Side-chain choices for an antibody against a Caldilineaceae monooxygenase

The site on this antibiotic biosynthesis monooxygenase from Caldilineaceae posed a problem of mixed chemistry. Across its helices and loops, leucine, proline and methionine lay beside amides, exposed backbone and charges of both signs. An antibody Fv had to cover the nonpolar surface while accommodating the polar groups next to it.

Target sequence, possibly a single domain: MYASIRKGAVNSESNIAEVVRAIETGAFPILRGIAGFESAYIVRGDNDTFVAISIFADRAAAEASNQLILDWLRQNLGPMLAGPPEVMVGQVMLQA

Starting Fv: VH: EVQLVQSGAEVKKPGESLKISCKASGYNSDLKLVGWVRQMPGKGLEWMGIINVPFSHARYSPSFQGQVTISADKSISTAYLQWSSLKASDTAMYYCARLDDSIDSFAYWGQGTLVTVSS VL: DIQMTQSPSSLSASVGDRVTITCQASQDEDDLYNWYQQKPGKAPKLLIYDADKLQTGVPSRFSGSGSGTDFTLTISSLQPEDIATYYCQQVDFTGRATFGQGTKVEIK

In silico complex, binder last:
Amino acid sequence: MYASIRKGAVNSESNIAEVVRAIETGAFPILRGIAGFESAYIVRGDNDTFVAISIFADRAAAEASNQLILDWLRQNLGPMLAGPPEVMVGQVMLQA
Amino acid sequence: EVQLVQSGAEVKKPGESLKISCKASGYNSDLKLVGWVRQMPGKGLEWMGIINVPFSHARYSPSFQGQVTISADKSISTAYLQWSSLKASDTAMYYCARLDDSIDSFAYWGQGTLVTVSS
Amino acid sequence: DIQMTQSPSSLSASVGDRVTITCQASQDEDDLYNWYQQKPGKAPKLLIYDADKLQTGVPSRFSGSGSGTDFTLTISSLQPEDIATYYCQQVDFTGRATFGQGTKVEIK
Repeated sequence: MYASIRKGAVNSESNIAEVVRAIETGAFPILRGIAGFESAYIVRGDNDTFVAISIFADRAAAEASNQLILDWLRQNLGPMLAGPPEVMVGQVMLQA
Repeated sequence: EVQLVQSGAEVKKPGESLKISCKASGYNSDLKLVGWVRQMPGKGLEWMGIINVPFSHARYSPSFQGQVTISADKSISTAYLQWSSLKASDTAMYYCARLDDSIDSFAYWGQGTLVTVSS
Repeated sequence: DIQMTQSPSSLSASVGDRVTITCQASQDEDDLYNWYQQKPGKAPKLLIYDADKLQTGVPSRFSGSGSGTDFTLTISSLQPEDIATYYCQQVDFTGRATFGQGTKVEIK
């Protein structure tokens, strides 16, 4: 399994709860449409930061999701965010 | 395709308020990201700001922050540009532009609204 | 704020000539770079998006190239209907944009 991990921040004029709802209704369907998609999580951090974690069967699926989600974010949430999210792809080594 | 139709030309005096509109119509006419562009007579294009219509959240270029208000009414697919007190230097053509999601670029443009401010 | 420096400010060429317009961004960001054509009294028309991609309905004599901070619009064989002012544009992730100052193209 491979994870795509995206760390972003909501800008000071925007509401993180609205951003999370938009991700659920708009971005999660995109992820579910990728072959090999397994699960996704949105984690709220400190100071209006968030981490989006998406789990895929293989690295190619995880990497393919990055551009699709980046495009969706630019098109739908860009002005609400502090900037583009930082992105990492890695192998899932342990699961509990 | 979406078409953007802007409100008609305006002739105003300094100190008056003004709100101009940009209405989307046609197939797939939902507004998402709409930008506003100023073009002063004989000058180039200047990006004024953008609005995320579903969230009514606007961001402004630095030189326009506090000078205008960008707003929208998503129920009628309309974006607005508004001044509380016009100056003669606001005389310009104003365009709205809408993002094309398939290419992530502003491909749809209104016809422009000429605003003339003179005493 | 990023600045876009466009060159030349004007040019005059013959029908059939190859025309090249350049644009330089003040910073190398992972942004979108577009080219627009504007004829007098008309709204801008998108020609090239994302540096080198041709917009639907735009003649193939128009092409774009570049990366980093340096971008070029090329008209391979200038036509009479190409008399216009051309603008480059940078768009960042948050939807903020900047135009170059424009290049006026005329026919000799």

All structures and outcomes here were computed, so each statement about binding rests on a predicted interface and not on a measurement. Numbering is sequential along each chain. Binder residues are marked VH or VL, and unmarked residues belong to the target.

In the starting model, the VH loops covered the stretch from Q75 to M80, with VH D104 near D71 and R74, while VL F93 lay between the helix bearing L70 and the loop bearing P84. Each variant was made from, and compared with, the best design so far, called the template.

1. VH I50L altered a CDR-H2 residue that packed against P79. The substitution was predicted to make binding much weaker, and the variant could not be placed reliably on the target. Since the two side chains are alike in size and hydrophobicity, isoleucine's β-branched shape may have mattered, either against the proline or in supporting the loop.

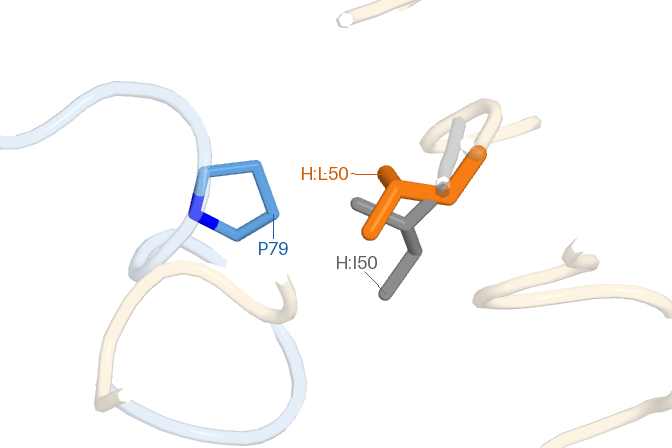
VH I50L beside target P79, with the old side chain gray, the new one orange and target residues blue. Throughout, dashed lines are the polar contacts of just the one model drawn; the text follows the consensus of the predictions, so the two can differ.

2. VH D101I replaced a CDR-H3 aspartate that lay against Q75 and hydrogen-bonded to it through its own backbone. In silico, affinity fell sharply. No dependable complex emerged. A backbone bond can in principle survive a substitution, so the bulkier side chain may have disturbed the loop conformation that presented it.

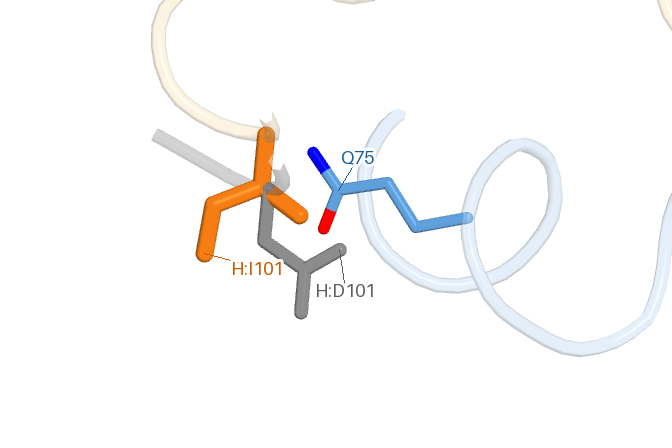
VH D101I near target Q75.

3. VH D101E + VL T94S lengthened the same aspartate and trimmed a threonine that only grazed G78, P79 and L81 to G83. Predicted affinity was greatly diminished relative to the template, and the binding mode was uncertain. The two effects could not be separated, although a need for a short side chain at VH 101 would fit both replacements tried there.

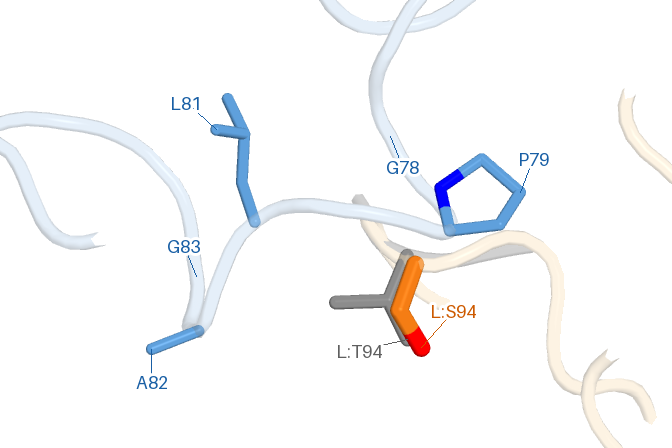
VL T94S with target G78, P79, L81, A82 and G83.

4. VH N52L replaced an asparagine that hydrogen-bonded to the backbone of N76 and packed on P79. The change was expected to make binding much tighter, and the variant became the template. Leucine gave up the hydrogen bond but lay against N76, L77, P79 and M80. VH K32 also gained packing on N76, while VL F93 lost touch with G78. Covering this largely nonpolar patch was apparently worth more than the polar bond.

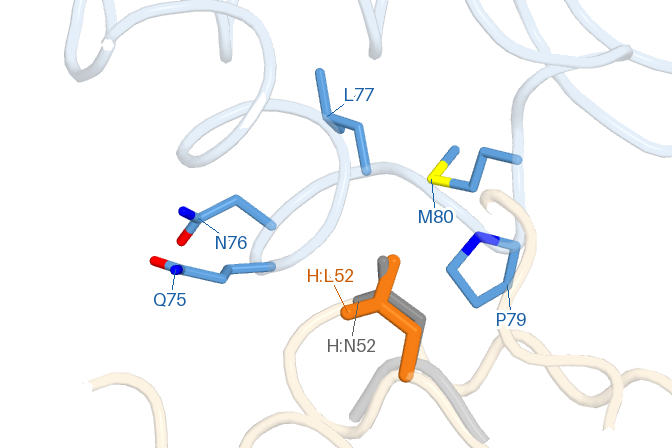
VH N52L among target Q75, N76, L77, P79 and M80.

5. VH K32Y + VH L52M changed the lysine that bonded to and packed on N76, together with the newly installed leucine. In silico, the pair lowered affinity severely, leaving no trustworthy arrangement to inspect. Tyrosine may have been unable to reproduce the lysine's bond, or flexible methionine may have fitted the patch less well, but neither was tested alone.

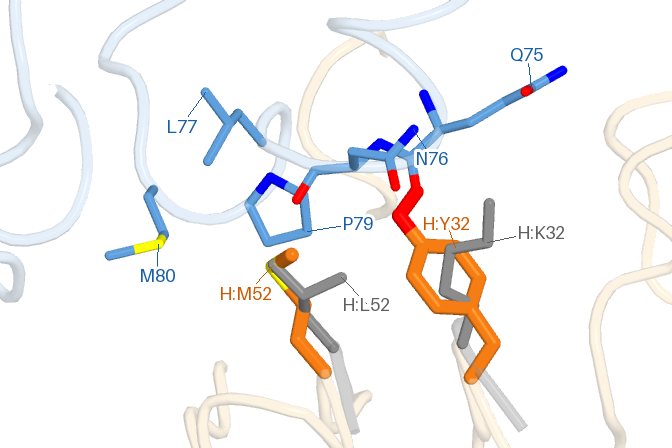
VH K32Y + VH L52M with target Q75, N76, L77, P79 and M80.

6. VL F93T removed a CDR-L3 ring that touched L70, L73, R74, L81, G83, P84 and P85. Computed affinity dropped far below that of the template, and the Fv had no well-defined position. Threonine was probably too small and polar to bridge the helix and loop as phenylalanine had.

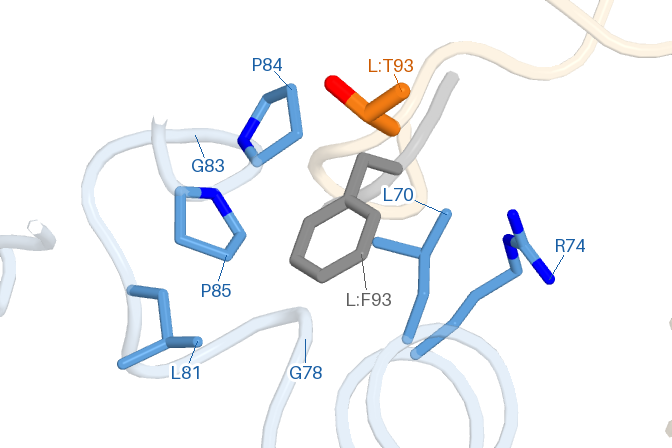
VL F93T, laid onto the earlier design's pose, with target L70, R74, L81, P84 and P85.

7. VH R59L exchanged an arginine that packed on P79 for a shorter, uncharged residue. Binding was predicted to become much weaker. Leucine still reached P79 and VL F93 regained G78, but VH K32 no longer packed on N76, nor VH L33 on Q75. These shifts hinted that arginine helped to seat the Fv, though they did not fully explain so large a loss.

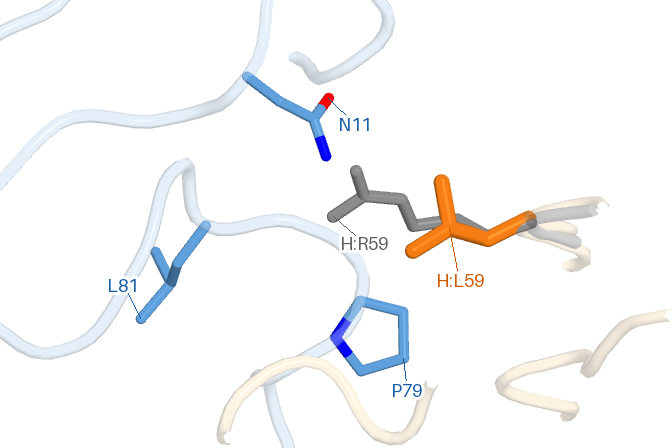
VH R59L near target N11, P79 and L81.

8. VH L52G deleted the side chain covering N76, L77, P79 and M80. In silico, this lowered affinity. Glycine scarcely reached P79, VH K32 lost its hold on N76, and VH F55 traded E18 for A22. New packing by VH I50 on P79 and VH D104 on R74 evidently did not make up for the uncovered patch.

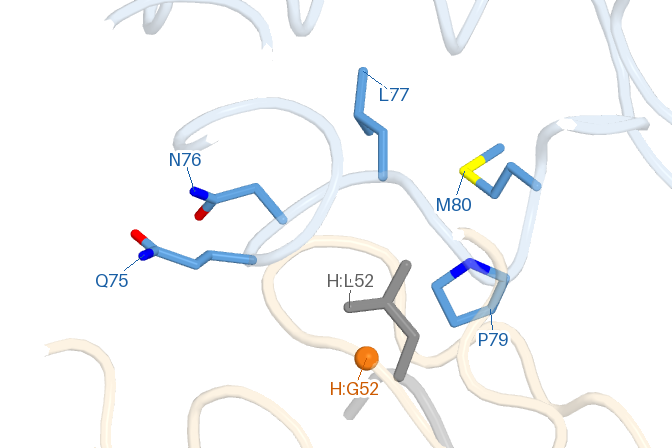
VH L52G with target Q75, N76, L77, P79 and M80.

9. VL F93G stripped away the ring lying between the L70 helix and the P84 loop. Predicted affinity was greatly diminished, with no credible docking. As with threonine, the simplest inference was that this site needed a large nonpolar side chain, although glycine may also have loosened CDR-L3.

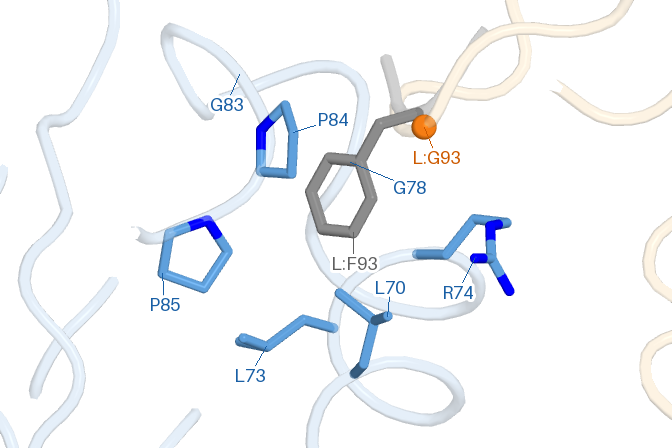
VL F93G, laid onto the earlier design's pose, with target L70, L73, R74, P84 and P85.

10. VH F55P replaced a ring that rested on E18, L77 and M80. The substitution was expected to weaken binding greatly. Of those partners proline kept only M80, and the contacts of VH K32 with N76 and VH L33 with Q75 disappeared, although VH I50 picked up P79 and VL F93 picked up G78. Proline's short reach and constrained backbone could both have contributed.

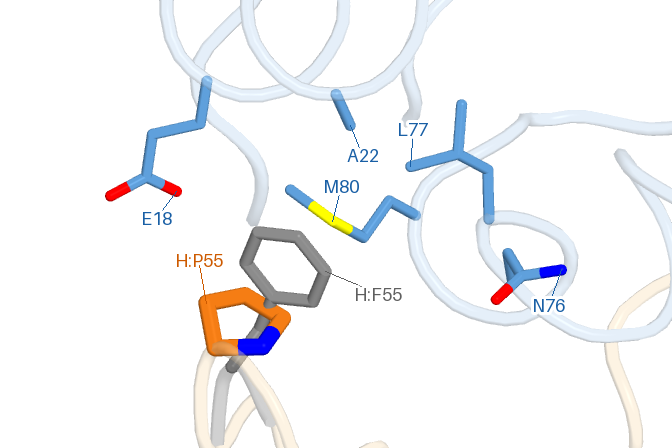
VH F55P with target E18, A22, N76, L77 and M80.

11. VH H57K changed a histidine that packed on E13, S14, P79 and M80 and hydrogen-bonded to the backbone of P79. In silico, affinity rose, and this variant became the template. Lysine kept the packing on M80 and bonded instead to the backbone of E13, while VL F93 lost L81 and G83. The gain thus came with fewer contacts, perhaps because a long, flexible cation suited the neighborhood of acidic E13, though no salt bridge was seen.

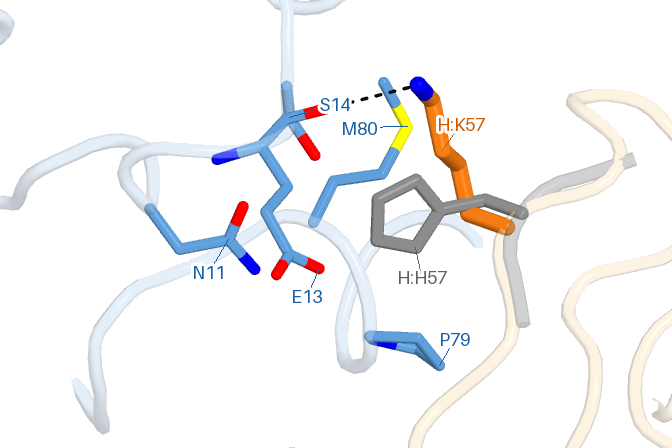
VH H57K with target N11, E13, S14, P79 and M80.

12. VL D30F placed a ring where a CDR-L1 aspartate had made no steady contact with the target. Predicted affinity stayed about the same, and the template was kept. The phenylalanine packed on P84 and its backbone hydrogen-bonded to R74, but VH D104 lost its salt bridge to that arginine. Gain and loss may have cancelled.

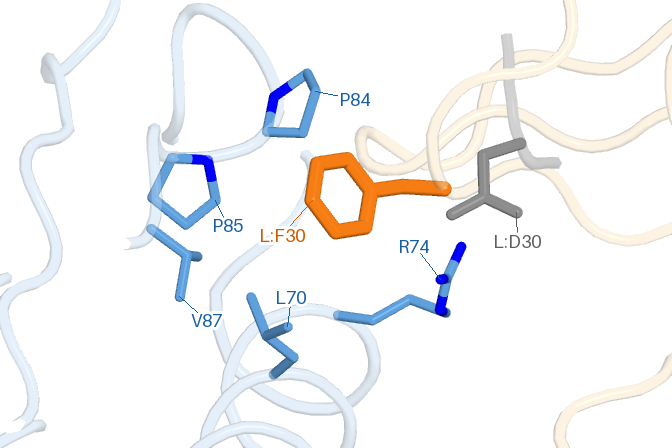
VL D30F near target L70, R74, P84, P85 and V87.

13. VH L52V + VL F93D shortened the leucine on the N76 to M80 patch and put a carboxylate in place of the ring touching L70, L73, R74, P84 and P85. Together they were predicted to make binding much weaker, and no reliable complex was obtained. Given the earlier replacements of VL F93, loss of the ring could have sufficed, so little could be concluded about valine.

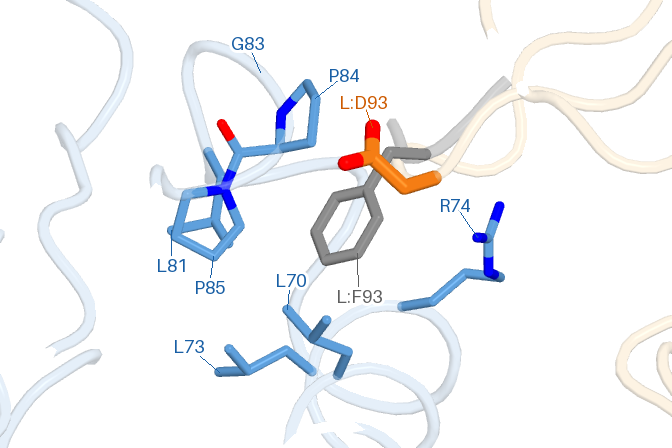
VL F93D, laid onto the earlier design's pose, with target L70, L73, R74, L81, P84 and P85.

14. VH L52N restored the original asparagine in place of the leucine touching N76, L77, P79 and M80. In silico, affinity fell steeply. The bond to the N76 backbone returned, P79 remained in contact and VH D104 gained packing on R74, but L77 and M80 were no longer reached. This mirrored variant 4. Glycine had cost less on an earlier template, which suggested a penalty for burying an amide on top of the lost packing.

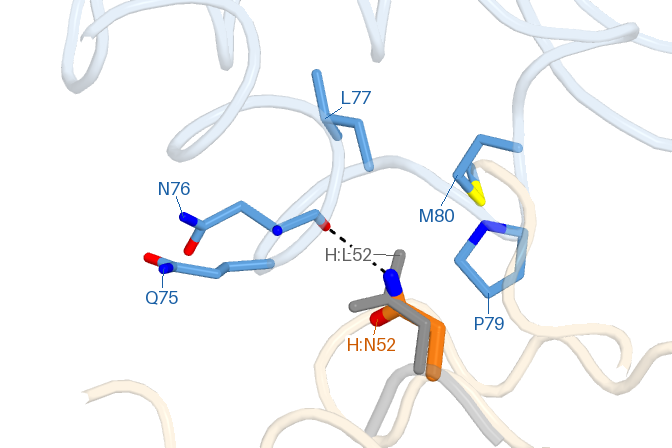
VH L52N with target Q75, N76, L77, P79 and M80.

15. VH D104N + VL D30F neutralized an aspartate that formed a salt bridge with R74 and packed on Q75 but lay close to the like charge of D71, and again replaced the noncontacting VL aspartate. Predicted affinity improved, and both substitutions entered the template. VH N104 hydrogen-bonded to D71 and Q75 and packed on R74 and Q75, while VL F30 touched L70 and P84 and bonded through its backbone to R74. Because VL D30F alone had been neutral, the gain appeared to require the asparagine, which probably turned a repulsion into a hydrogen bond. Whether it also required the ring was not tested.

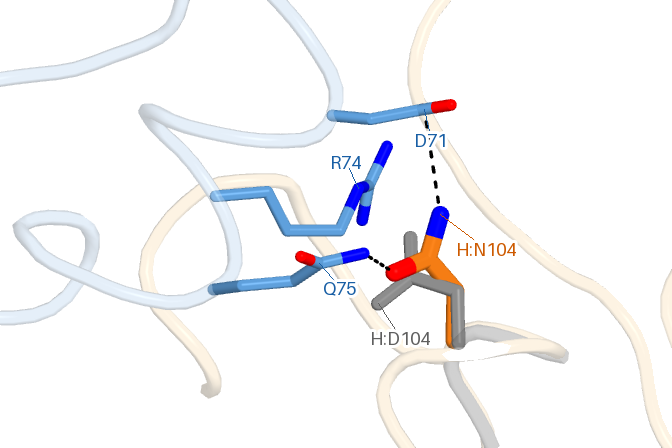
VH D104N with target D71, R74 and Q75.

16. VH L33E + VL F30L put a charge in place of a leucine lying on Q75 and P79, and shrank the ring that touched L70 and P84. The pair was expected to make binding much weaker. VH E33 kept both neighbors, and VL L30 kept P84 and the backbone bond to R74 but lost L70. With so little change in contacts, the cost of desolvating a carboxylate against proline was a plausible cause, though it was not isolated.

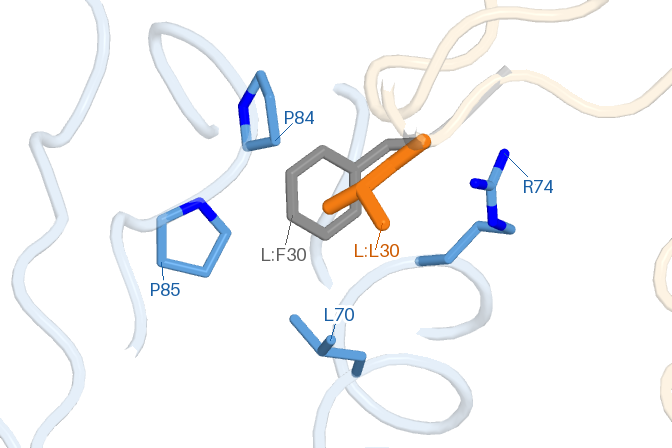
VL F30L with target L70, R74, P84 and P85.

17. VH R59L + VL T94V replaced an arginine that, in this template, both packed on P79 and bonded to the backbone of L81, along with a threonine touching G83. In silico, the pair lowered affinity. VH L59 lost the bond and only brushed P79, while VL V94 lay against G78, L81 and G83. VH K57 gained packing on P79 and exchanged its bond to the E13 backbone for a salt bridge. Variant 7 pointed to loss of the arginine as the likely cause, and the milder penalty could have reflected either the valine or the changed template.

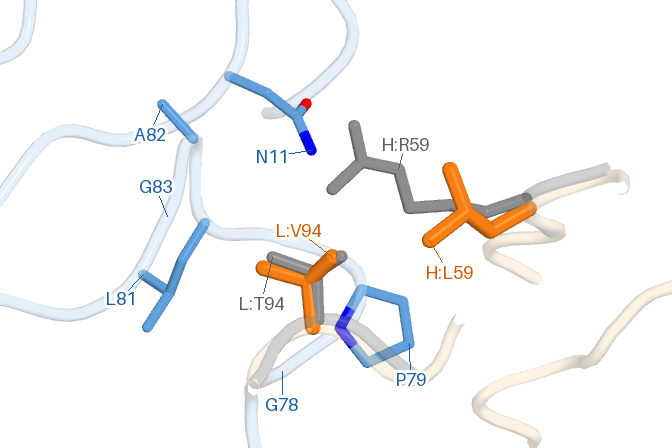
VH R59L + VL T94V with target N11, G78, P79, L81, A82 and G83.

18. VH L33I + VH L52I isomerized two leucines, the first on Q75 and P79 and the second on N76, L77, P79 and M80. Computed affinity was greatly diminished relative to the template. VH I33 lost P79 and VH I52 lost N76, and the hydrogen bonds from VH K32 to N76 and VH N104 to D71 broke. VH I50 gained P79 and VH F55 gained A22, without apparent rescue. Branching nearer the backbone may have spoiled the fit at either position or both.

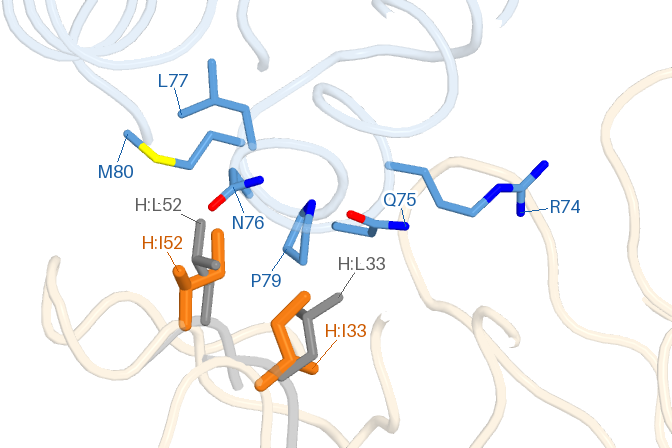
VH L33I + VH L52I with target R74, Q75, N76, L77, P79 and M80.

The best design overall was variant 15, carrying VH N52L + VH H57K + VH D104N + VL D30F. Its interface was modelled with confidence, and it was predicted to bind far better than the starting Fv.

Final Fv: VH: EVQLVQSGAEVKKPGESLKISCKASGYNSDLKLVGWVRQMPGKGLEWMGIILVPFSKARYSPSFQGQVTISADKSISTAYLQWSSLKASDTAMYYCARLDDSINSFAYWGQGTLVTVSS VL: DIQMTQSPSSLSASVGDRVTITCQASQDEFDLYNWYQQKPGKAPKLLIYDADKLQTGVPSRFSGSGSGTDFTLTISSLQPEDIATYYCQQVDFTGRATFGQGTKVEIK

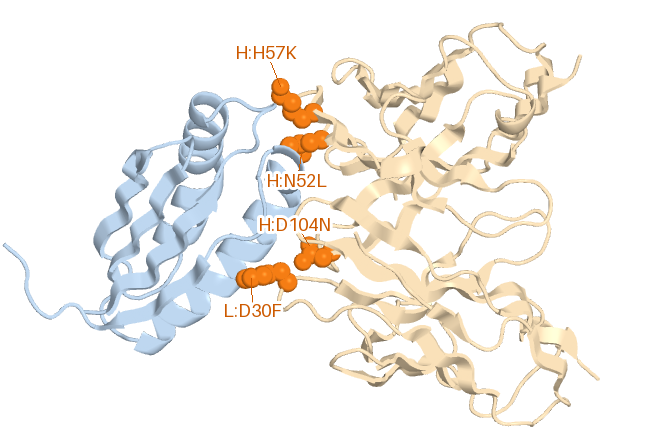
The whole final complex, with the target pale blue, the binder pale orange and the side chains that differ from the start as orange spheres.

The predictions favored nonpolar cover at two places on this target. The patch formed by L77, P79 and M80 was best served by leucine at VH 52, flanked by phenylalanine at VH 55 and leucine at VH 33. The surface between L70, L73, P84 and P85 called for a large nonpolar side chain, supplied by VL F93. A ring at VL 30 extended that cover but brought no predicted gain alone.

Around these patches, the models favored polar groups matched to their neighbors: lysine at VH 57 for the E13 backbone, arginine at VH 59 along P79 and L81, and a neutral amide at VH 104 beside D71. They also supported keeping VH K32 at N76, VH D101 at Q75 and isoleucine at VH 50. They disfavored small or polar replacements at VH 52 and VL 93, proline at VH 55 and, less certainly, a carboxylate against P79 or D71. Even exchanges between leucine and isoleucine were predicted to be costly, suggesting that this site required the shape of a side chain to match as well as its chemistry.